# A minibinder interface on a DCC1-like oxidoreductase

A phenylalanine lying between the two cysteines of a Cys-X-X-Cys motif was the landmark of the binding site. The target was a DCC1-like thiol-disulfide oxidoreductase family protein from Ottowia thiooxydans, possibly a single domain of it, and the binder was a helical miniprotein of 94 residues.

Target sequence: MKDVTIKFPLTLYYDASCRFCNAEMTNLMLRNTEGRLRFINCADSGFIGGPAPREALMRAIHGVDAQ

Starting binder: MANIARKAINFFYIMQAYFQAEVDEDDPEEAIEDYKAFKNMFISRFNKFLEEMGDDDPEERKELEEVKKEILKEFEEELKELKKKAEEKKKGGG

Backbone model:
Amino acid sequence: MKDVTIKFPLTLYYDASCRFCNAEMTNLMLRNTEGRLRFINCADSGFIGGPAPREALMRAIHGVDAQ
Amino acid sequence: MANIARKAINFFYIMQAYFQAEVDEDDPEEAIEDYKAFKNMFISRFNKFLEEMGDDDPEERKELEEVKKEILKEFEEELKELKKKAEEKKKGGG
Repeated sequence: MKDVTIKFPLTLYYDASCRFCNAEMTNLMLRNTEGRLRFINCADSGFIGGPAPREALMRAIHGVDAQ
Repeated sequence: MANIARKAINFFYIMQAYFQAEVDEDDPEEAIEDYKAFKNMFISRFNKFLEEMGDDDPEERKELEEVKKEILKEFEEELKELKKKAEEKKKGGG
């Protein structure tokens, strides 16, 4: 196992129009009782910004921690 | 690789990093058991998605089955690494 350190919160950028992605993010939202995860739907018509161009965020889930 | 299949393996690696951030390095035997539970839940949910998808898109299903095999291989490789670290810890660590 690599030395992986995540500084929470971890923000997940995803495409809610993808059935798989939406199902898995919804499951994580229900399990996110300690508030360590944040969720941003890049398919939302109001979406702006993000760690990469929207097209890239729509192709793959992106995780960005506090650092 | 199809759009969903690429997203599925990408999500697997994100969840693996999330697991690694929560692992208790002072209790490597617990880490092994927690990782097995993570594997079982992930694969169970993957199988459920495949069942709900059915045969509506045979090419996508075929690629998802290939990704499932790759994910299972990654789970087994990481389990080997966790077991190796547990044995090194018993010998006094580095």

All structures and outcomes here came from computational prediction, and none was measured in a laboratory. Each variant was made from the working design, the best up to that point, and compared with it.

## Helix 1 and the beginning of helix 2

The helix 1 variant p.Tyr18Phe/p.Glu22Asp performed about as well as the starting design in silico. Without its hydroxyl, the binder's ring at position 18 still lay against target Phe8 and Leu37, and it also reached Arg36. The shorter Asp22 kept the salt bridge that the binder's glutamate had made to target Arg36. Both edits preserved the main chemistry, and neither was carried forward.

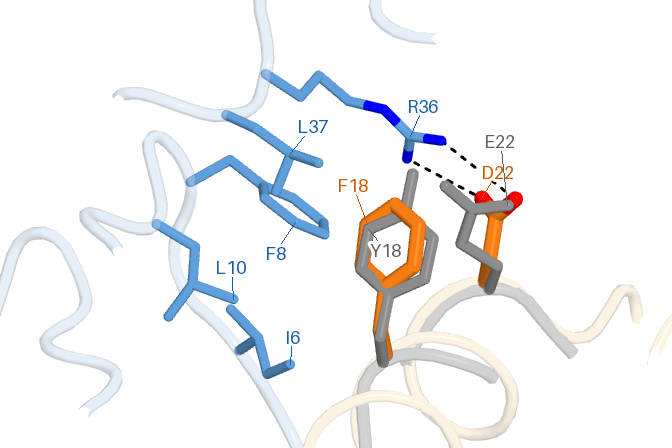
The p.Tyr18Phe/p.Glu22Asp edits near target Phe8, Arg36 and Leu37, with old side chains in gray, new ones in orange and target residues in blue. Dashes in these pictures mark polar contacts in a single prediction; the text counts only contacts that most of the models share.

With p.Phe11Leu, also in helix 1, predicted affinity was lower. Binder Phe11 had sat among target Phe20, Glu24, Met25, Leu28 and Ile61, and the leucine variant could not be placed with confidence. A smaller side chain may have filled this largely hydrophobic pocket less well in this design, but there were no reliable new contacts to test that idea. Phe11 was retained.

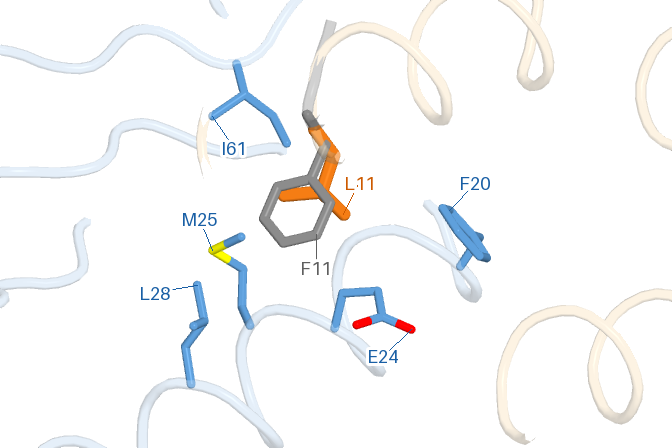
The p.Phe11Leu edit among target Phe20, Glu24, Met25, Leu28 and Ile61.

The charge reversal p.Glu30Arg, early in helix 2, left predicted affinity essentially unchanged. Neither side chain made a persistent contact with the target, which probably explained why the sign of the charge mattered so little. The binder kept Glu30.

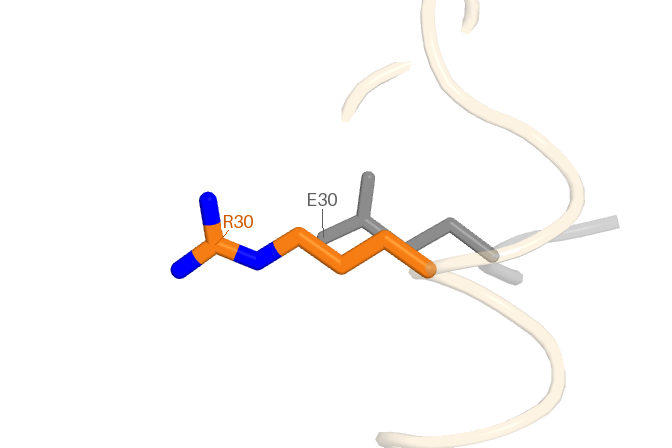
The p.Glu30Arg edit, with no target residue near enough to be drawn.

## The face from target Phe20 to Arg31

The helix 2 variant p.Ala37Phe/p.Arg45Asn outperformed the working design in silico and replaced it. Binder Ala37 had made no lasting contact, whereas Phe37 rested against target Arg31, whose long, flat-tipped side chain is a common partner for aromatic rings. Binder Arg45 had formed a salt bridge with target Glu24, hydrogen-bonded to the Ala23 backbone and touched Asn27. The shorter Asn45 instead hydrogen-bonded to Glu24 and lay against Phe20.

Helix 1 contacts shifted too: binder Ala17 gained target Ile6 and binder Tyr18 gained Leu10 and Arg36, while binder Phe11 lost target Phe20. The improvement could not be assigned to either edit alone.

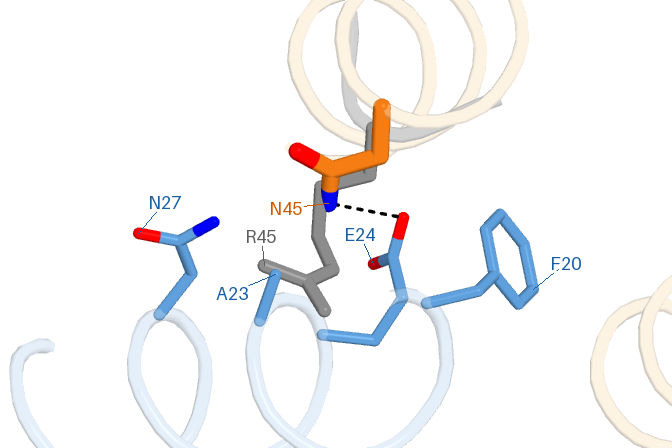
The p.Arg45Asn edit near target Phe20, Ala23, Glu24 and Asn27, with the old binder superimposed on the new pose.

The helix 1 edit p.Met15Phe was expected to reduce affinity, and it was discarded. Binder Met15 had packed against target Leu28, but the phenylalanine found no stable partner, and the nearby contact between binder Ala17 and target Ile6 disappeared. A flexible, unbranched chain may have reached Leu28 in a way that a rigid ring could not.

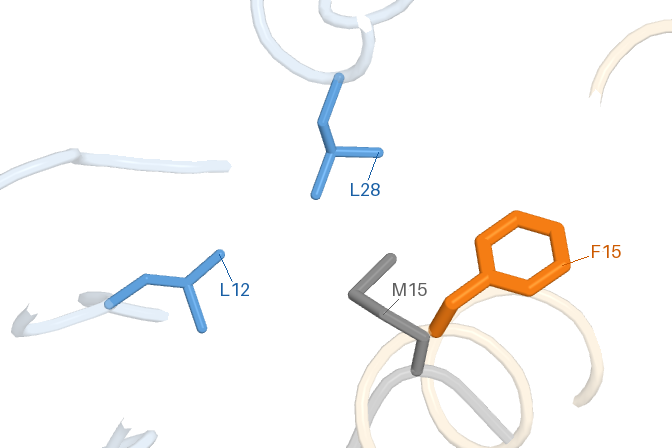
The p.Met15Phe edit beside target Leu12 and Leu28.

Predicted affinity was lower for p.Phe11Tyr, so the binder kept Phe11. The tyrosine preserved the packing against target Glu24, Met25, Leu28 and Ile61 and even added a hydrogen bond to Glu24. The contacts therefore did not explain the decline, although partly burying a hydroxyl may have cost more than the new bond returned.

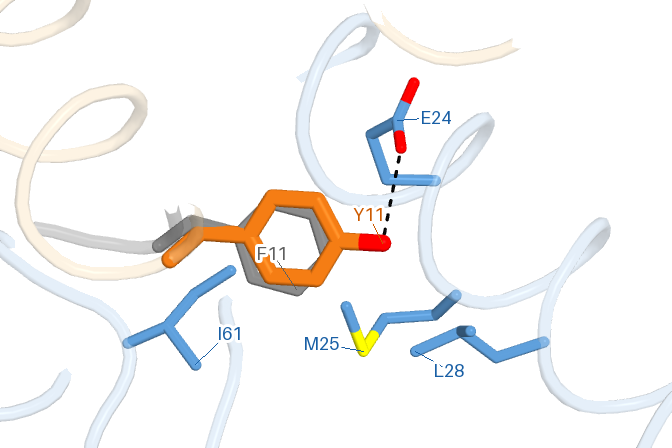
The p.Phe11Tyr edit among target Glu24, Met25, Leu28 and Ile61.

At the same position, p.Phe11Thr underperformed by a wide margin in silico and was dropped. The phenylalanine had spanned target Glu24, Met25, Leu28 and Ile61, whereas the threonine variant yielded no trustworthy binding arrangement. Small, polar and branched close to the backbone, threonine plausibly left the pocket unfilled and also suited the binder's helix less well.

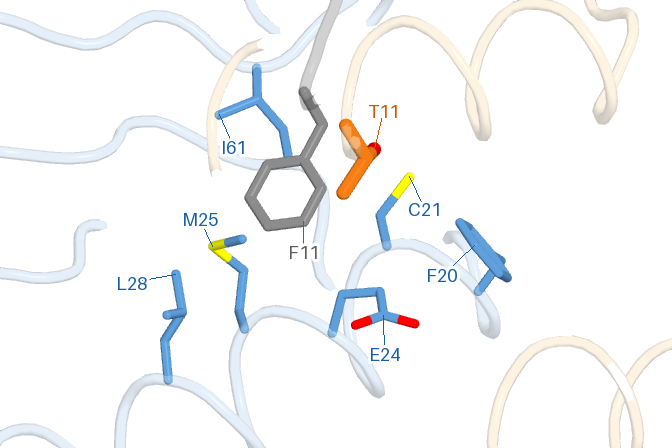
The p.Phe11Thr edit near target Phe20, Cys21, Glu24, Met25, Leu28 and Ile61.

## The target's Ile61 backbone, Arg31 and Arg36

The variant p.Asn10Ser/p.Asp34Glu, with an edit in each of helices 1 and 2, was expected to enhance affinity and became the working design. Binder Ser10 kept the asparagine's hydrogen bond to the backbone of target Ile61. Binder Asp34 had only grazed target Arg31, while Glu34, longer by a methylene, formed a salt bridge with it. Binder Ile14 also gained a contact with target Gly63. The salt bridge was a plausible contributor, but the edits were not tested separately.

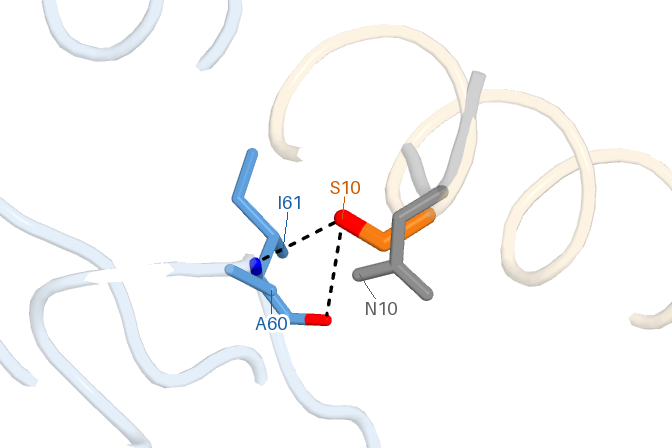
The p.Asn10Ser edit next to target Ala60 and Ile61.

Predicted affinity was higher with p.Glu22Leu, near the end of helix 1, and the edit was carried forward. The binder gave up its salt bridge from this position to target Arg36, and Leu22 packed against both Arg36 and Phe8. Exposed ion pairs often contribute little because water competes for the charges, so nonpolar contact here may have been worth more than either acidic side chain had offered.

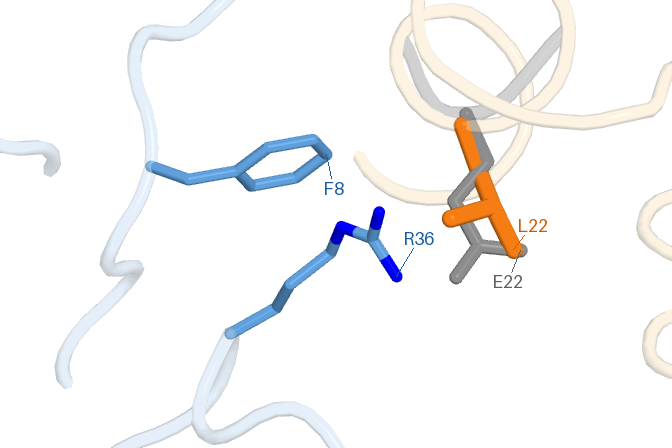
The p.Glu22Leu edit beside target Phe8 and Arg36.

## Helix 2 along the target's helical face

The edit p.Met41Phe outperformed the working design in silico and was adopted. Binder Met41 had by then only brushed target Glu24 and Asn27, whereas Phe41 lay against both and against Ala23. Binder Asn45 gained a hydrogen bond to the backbone of target Phe20, though it and binder Phe42 lost their packing against Glu24. The broad ring appeared to cover this stretch of helix well, polar as the surface partly was.

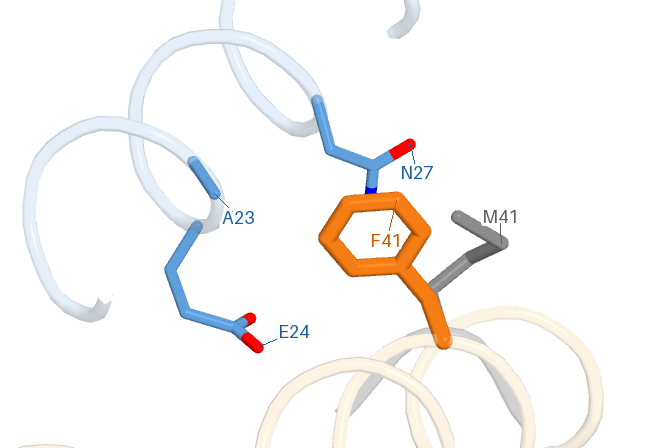
The p.Met41Phe edit against target Ala23, Glu24 and Asn27.

The follow-up p.Phe41Leu was expected to reduce affinity, and Phe41 stayed. Binder Leu41 touched only target Asn27, giving up Ala23 and Glu24. Together with the methionine result, this suggested that the position needed the reach and flat surface of a ring, and that hydrophobicity alone was insufficient.

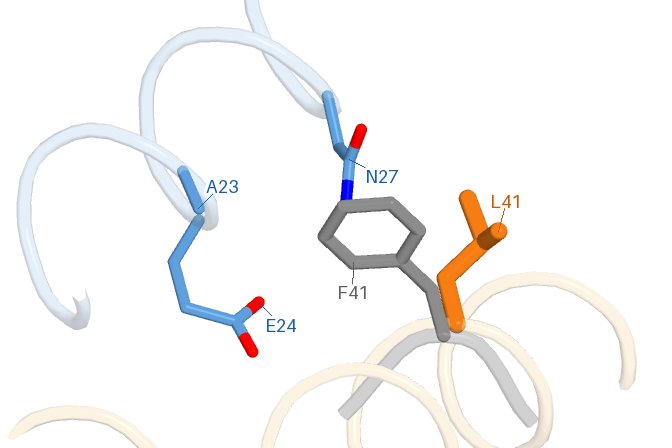
The p.Phe41Leu edit near target Ala23, Glu24 and Asn27.

One turn earlier in the helix, p.Phe37Tyr made no appreciable difference to predicted affinity. Both rings rested on target Arg31, and the hydroxyl found no new partner. The position seemed to accept either aromatic residue, and the binder retained Phe37.

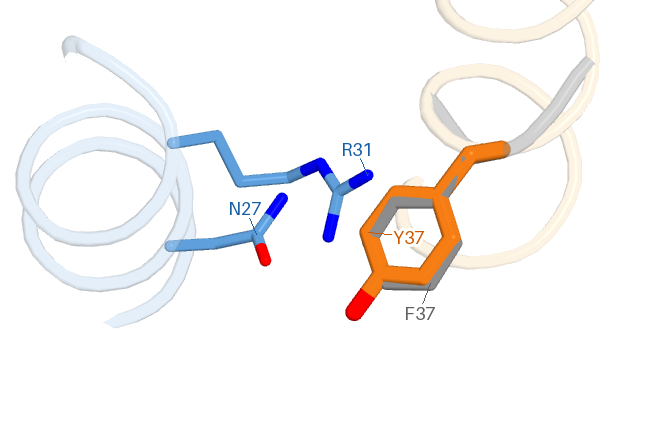
The p.Phe37Tyr edit beside target Asn27 and Arg31.

Predicted affinity was much lower for p.Phe38Asp/p.Phe42His, which was not kept. Binder Phe38 had made only glancing contact with target Glu24, while Asp38 hydrogen-bonded to Asn27 and formed a salt bridge with Arg31. Binder His42 preserved the phenylalanine's contact with target Phe20 and added packing and a hydrogen bond to Glu24.

However, binder Glu34 lost its own salt bridge to target Arg31, and helix 1 lost contacts with target Ile6 and Gly63. The new polar bonds may not have repaid the removal of two hydrophobic rings, which could also have supported the binder's fold. The share of each edit remained unknown.

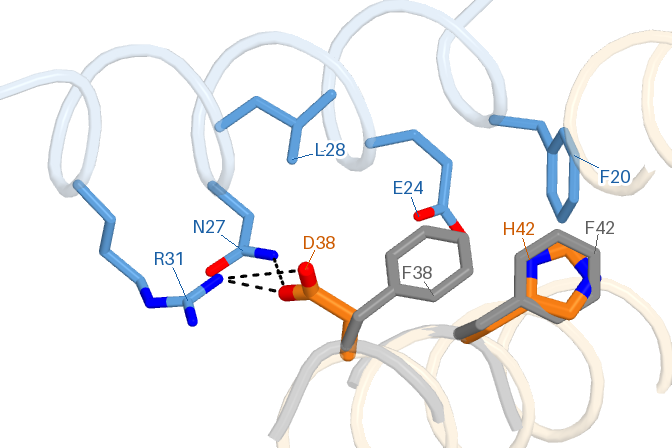
The p.Phe38Asp/p.Phe42His edits near target Phe20, Glu24, Asn27, Leu28 and Arg31.

## Along helix 1 and across to helix 2

The helix 1 variant p.Lys7Arg/p.Phe11Leu was roughly level with the working design in silico, and it was not adopted. Like the lysine, binder Arg7 formed a salt bridge with target Asp15, packed against Cys18 and Cys21 and hydrogen-bonded to the Met58 backbone, but it no longer touched Arg59. Binder Leu11 held target Glu24, Met25 and Ile61 while losing Leu28.

Leucine at position 11 was thus tolerated here, unlike in the starting design. Either Arg7 or the edits accumulated since then might have compensated for its smaller size.

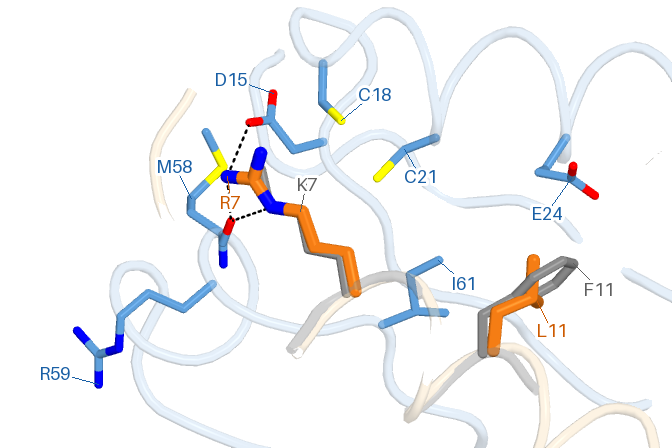
The p.Lys7Arg/p.Phe11Leu edits among target Asp15, Cys18, Cys21, Glu24, Met58, Arg59 and Ile61.

The variant p.Glu25Ile/p.Phe41Leu was expected to reduce affinity sharply and was set aside. At the end of helix 1, binder Ile25 touched target Phe8 as the glutamate had. In helix 2, Leu41 again kept only target Asn27, and binder Ile4 lost its contact with target Phe20. The decline exceeded that of p.Phe41Leu alone, suggesting a further cost from Ile25 in this combination, which its own contacts did not explain.

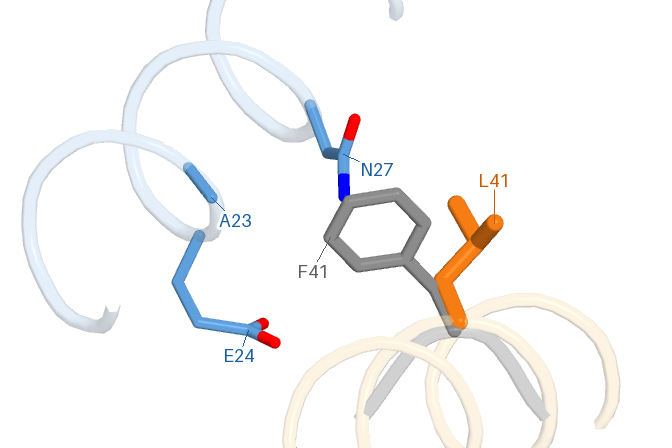
The p.Phe41Leu edit of this variant, shown with target Ala23, Glu24 and Asn27.

The helix 1 edit p.Met15Leu underperformed in silico, leaving Met15 in place. The leucine scarcely reached target Leu28, against which the methionine had packed. Binder Ile14, Ala17 and Tyr18 lost target Gly63, Ile6 and Leu10, respectively, although other contacts formed, including one from Ile14 to target Leu12. As with phenylalanine, the result was consistent with a preference for methionine's length and flexibility.

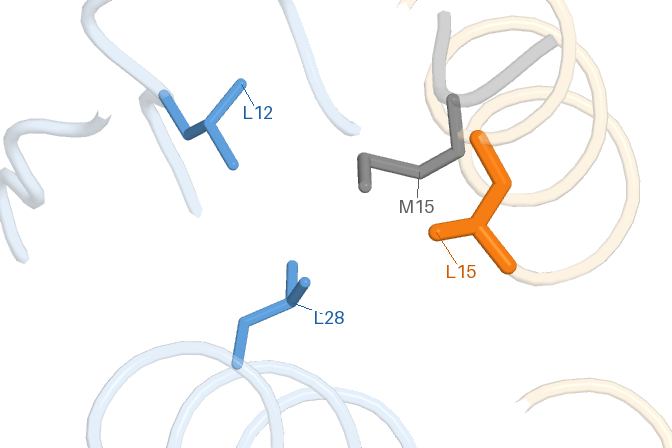
The p.Met15Leu edit beside target Leu12 and Leu28.

For p.Ser10Asp/p.Glu25Asp, both in helix 1, predicted affinity was lower, and neither edit was kept. Binder Asp10 lost serine's hydrogen bond to the target Ile61 backbone and only skimmed Ala60 and Ile61. Binder Asp25 stayed against target Phe8 and added a salt bridge to Arg36. Meanwhile, binder Arg6 lost target Arg59 and Ala60, and binder Lys7 lost Cys18. Unlike serine and asparagine, a charged aspartate cannot donate a side-chain hydrogen bond, which may have mattered at position 10, though the edits were not separated.

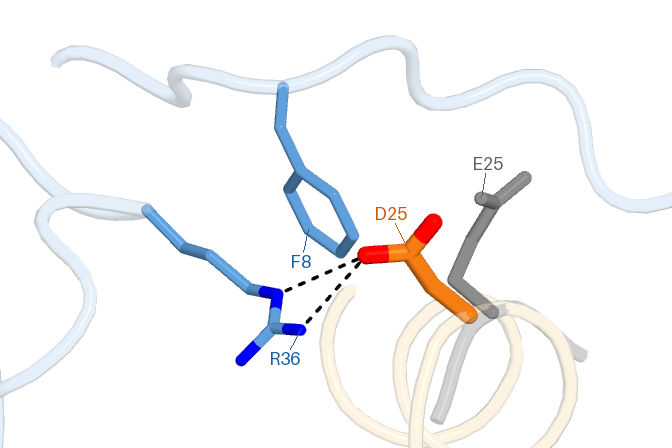
The p.Glu25Asp edit near target Phe8 and Arg36.

## The complete interface

The best design carried p.Asn10Ser/p.Glu22Leu/p.Asp34Glu/p.Ala37Phe/p.Met41Phe/p.Arg45Asn. It far outperformed the starting binder in silico, and its interface was modelled with confidence.

Final binder: MANIARKAISFFYIMQAYFQALVDEDDPEEAIEEYKFFKNFFISNFNKFLEEMGDDDPEERKELEEVKKEILKEFEEELKELKKKAEEKKKGGG

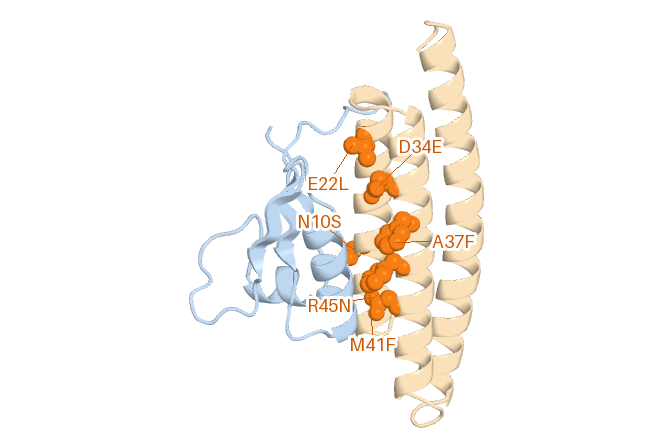
The whole final complex, with the target in pale blue, the binder in pale orange and the side chains that differ from the start as orange spheres.

On helix 1, the predictions favored phenylalanine at position 11, in the pocket formed by target Glu24, Met25, Leu28 and Ile61, and methionine at 15 against target Leu28. They also favored leucine at 22 beside target Arg36. The best-ranked designs had a long basic side chain at 7 for target Asp15 and the Met58 backbone, a neutral hydrogen-bonding residue at 10 for the Ile61 backbone, and an aromatic ring at 18 against target Phe8 and Leu37.

On helix 2, the predictions favored phenylalanine at 41, across target Ala23, Glu24 and Asn27. Glutamate at 34 and an aromatic ring at 37 engaged target Arg31, and asparagine at 45 bonded to target Glu24, although each of these entered alongside another edit. Binder Ile4, Ala8, Phe42 and Phe46 surrounded target Phe20.

The predictions disfavored threonine or tyrosine at binder position 11, where leucine depended on context, as well as phenylalanine or leucine at 15 and leucine at 41. They also weighed against pairing aspartates at 10 and 25, combining Ile25 with Leu41, and making 38 and 42 polar together. Overall, they favored well-fitted nonpolar side chains supported by selected polar bonds, and an added hydrogen bond or salt bridge was no guarantee of higher predicted affinity.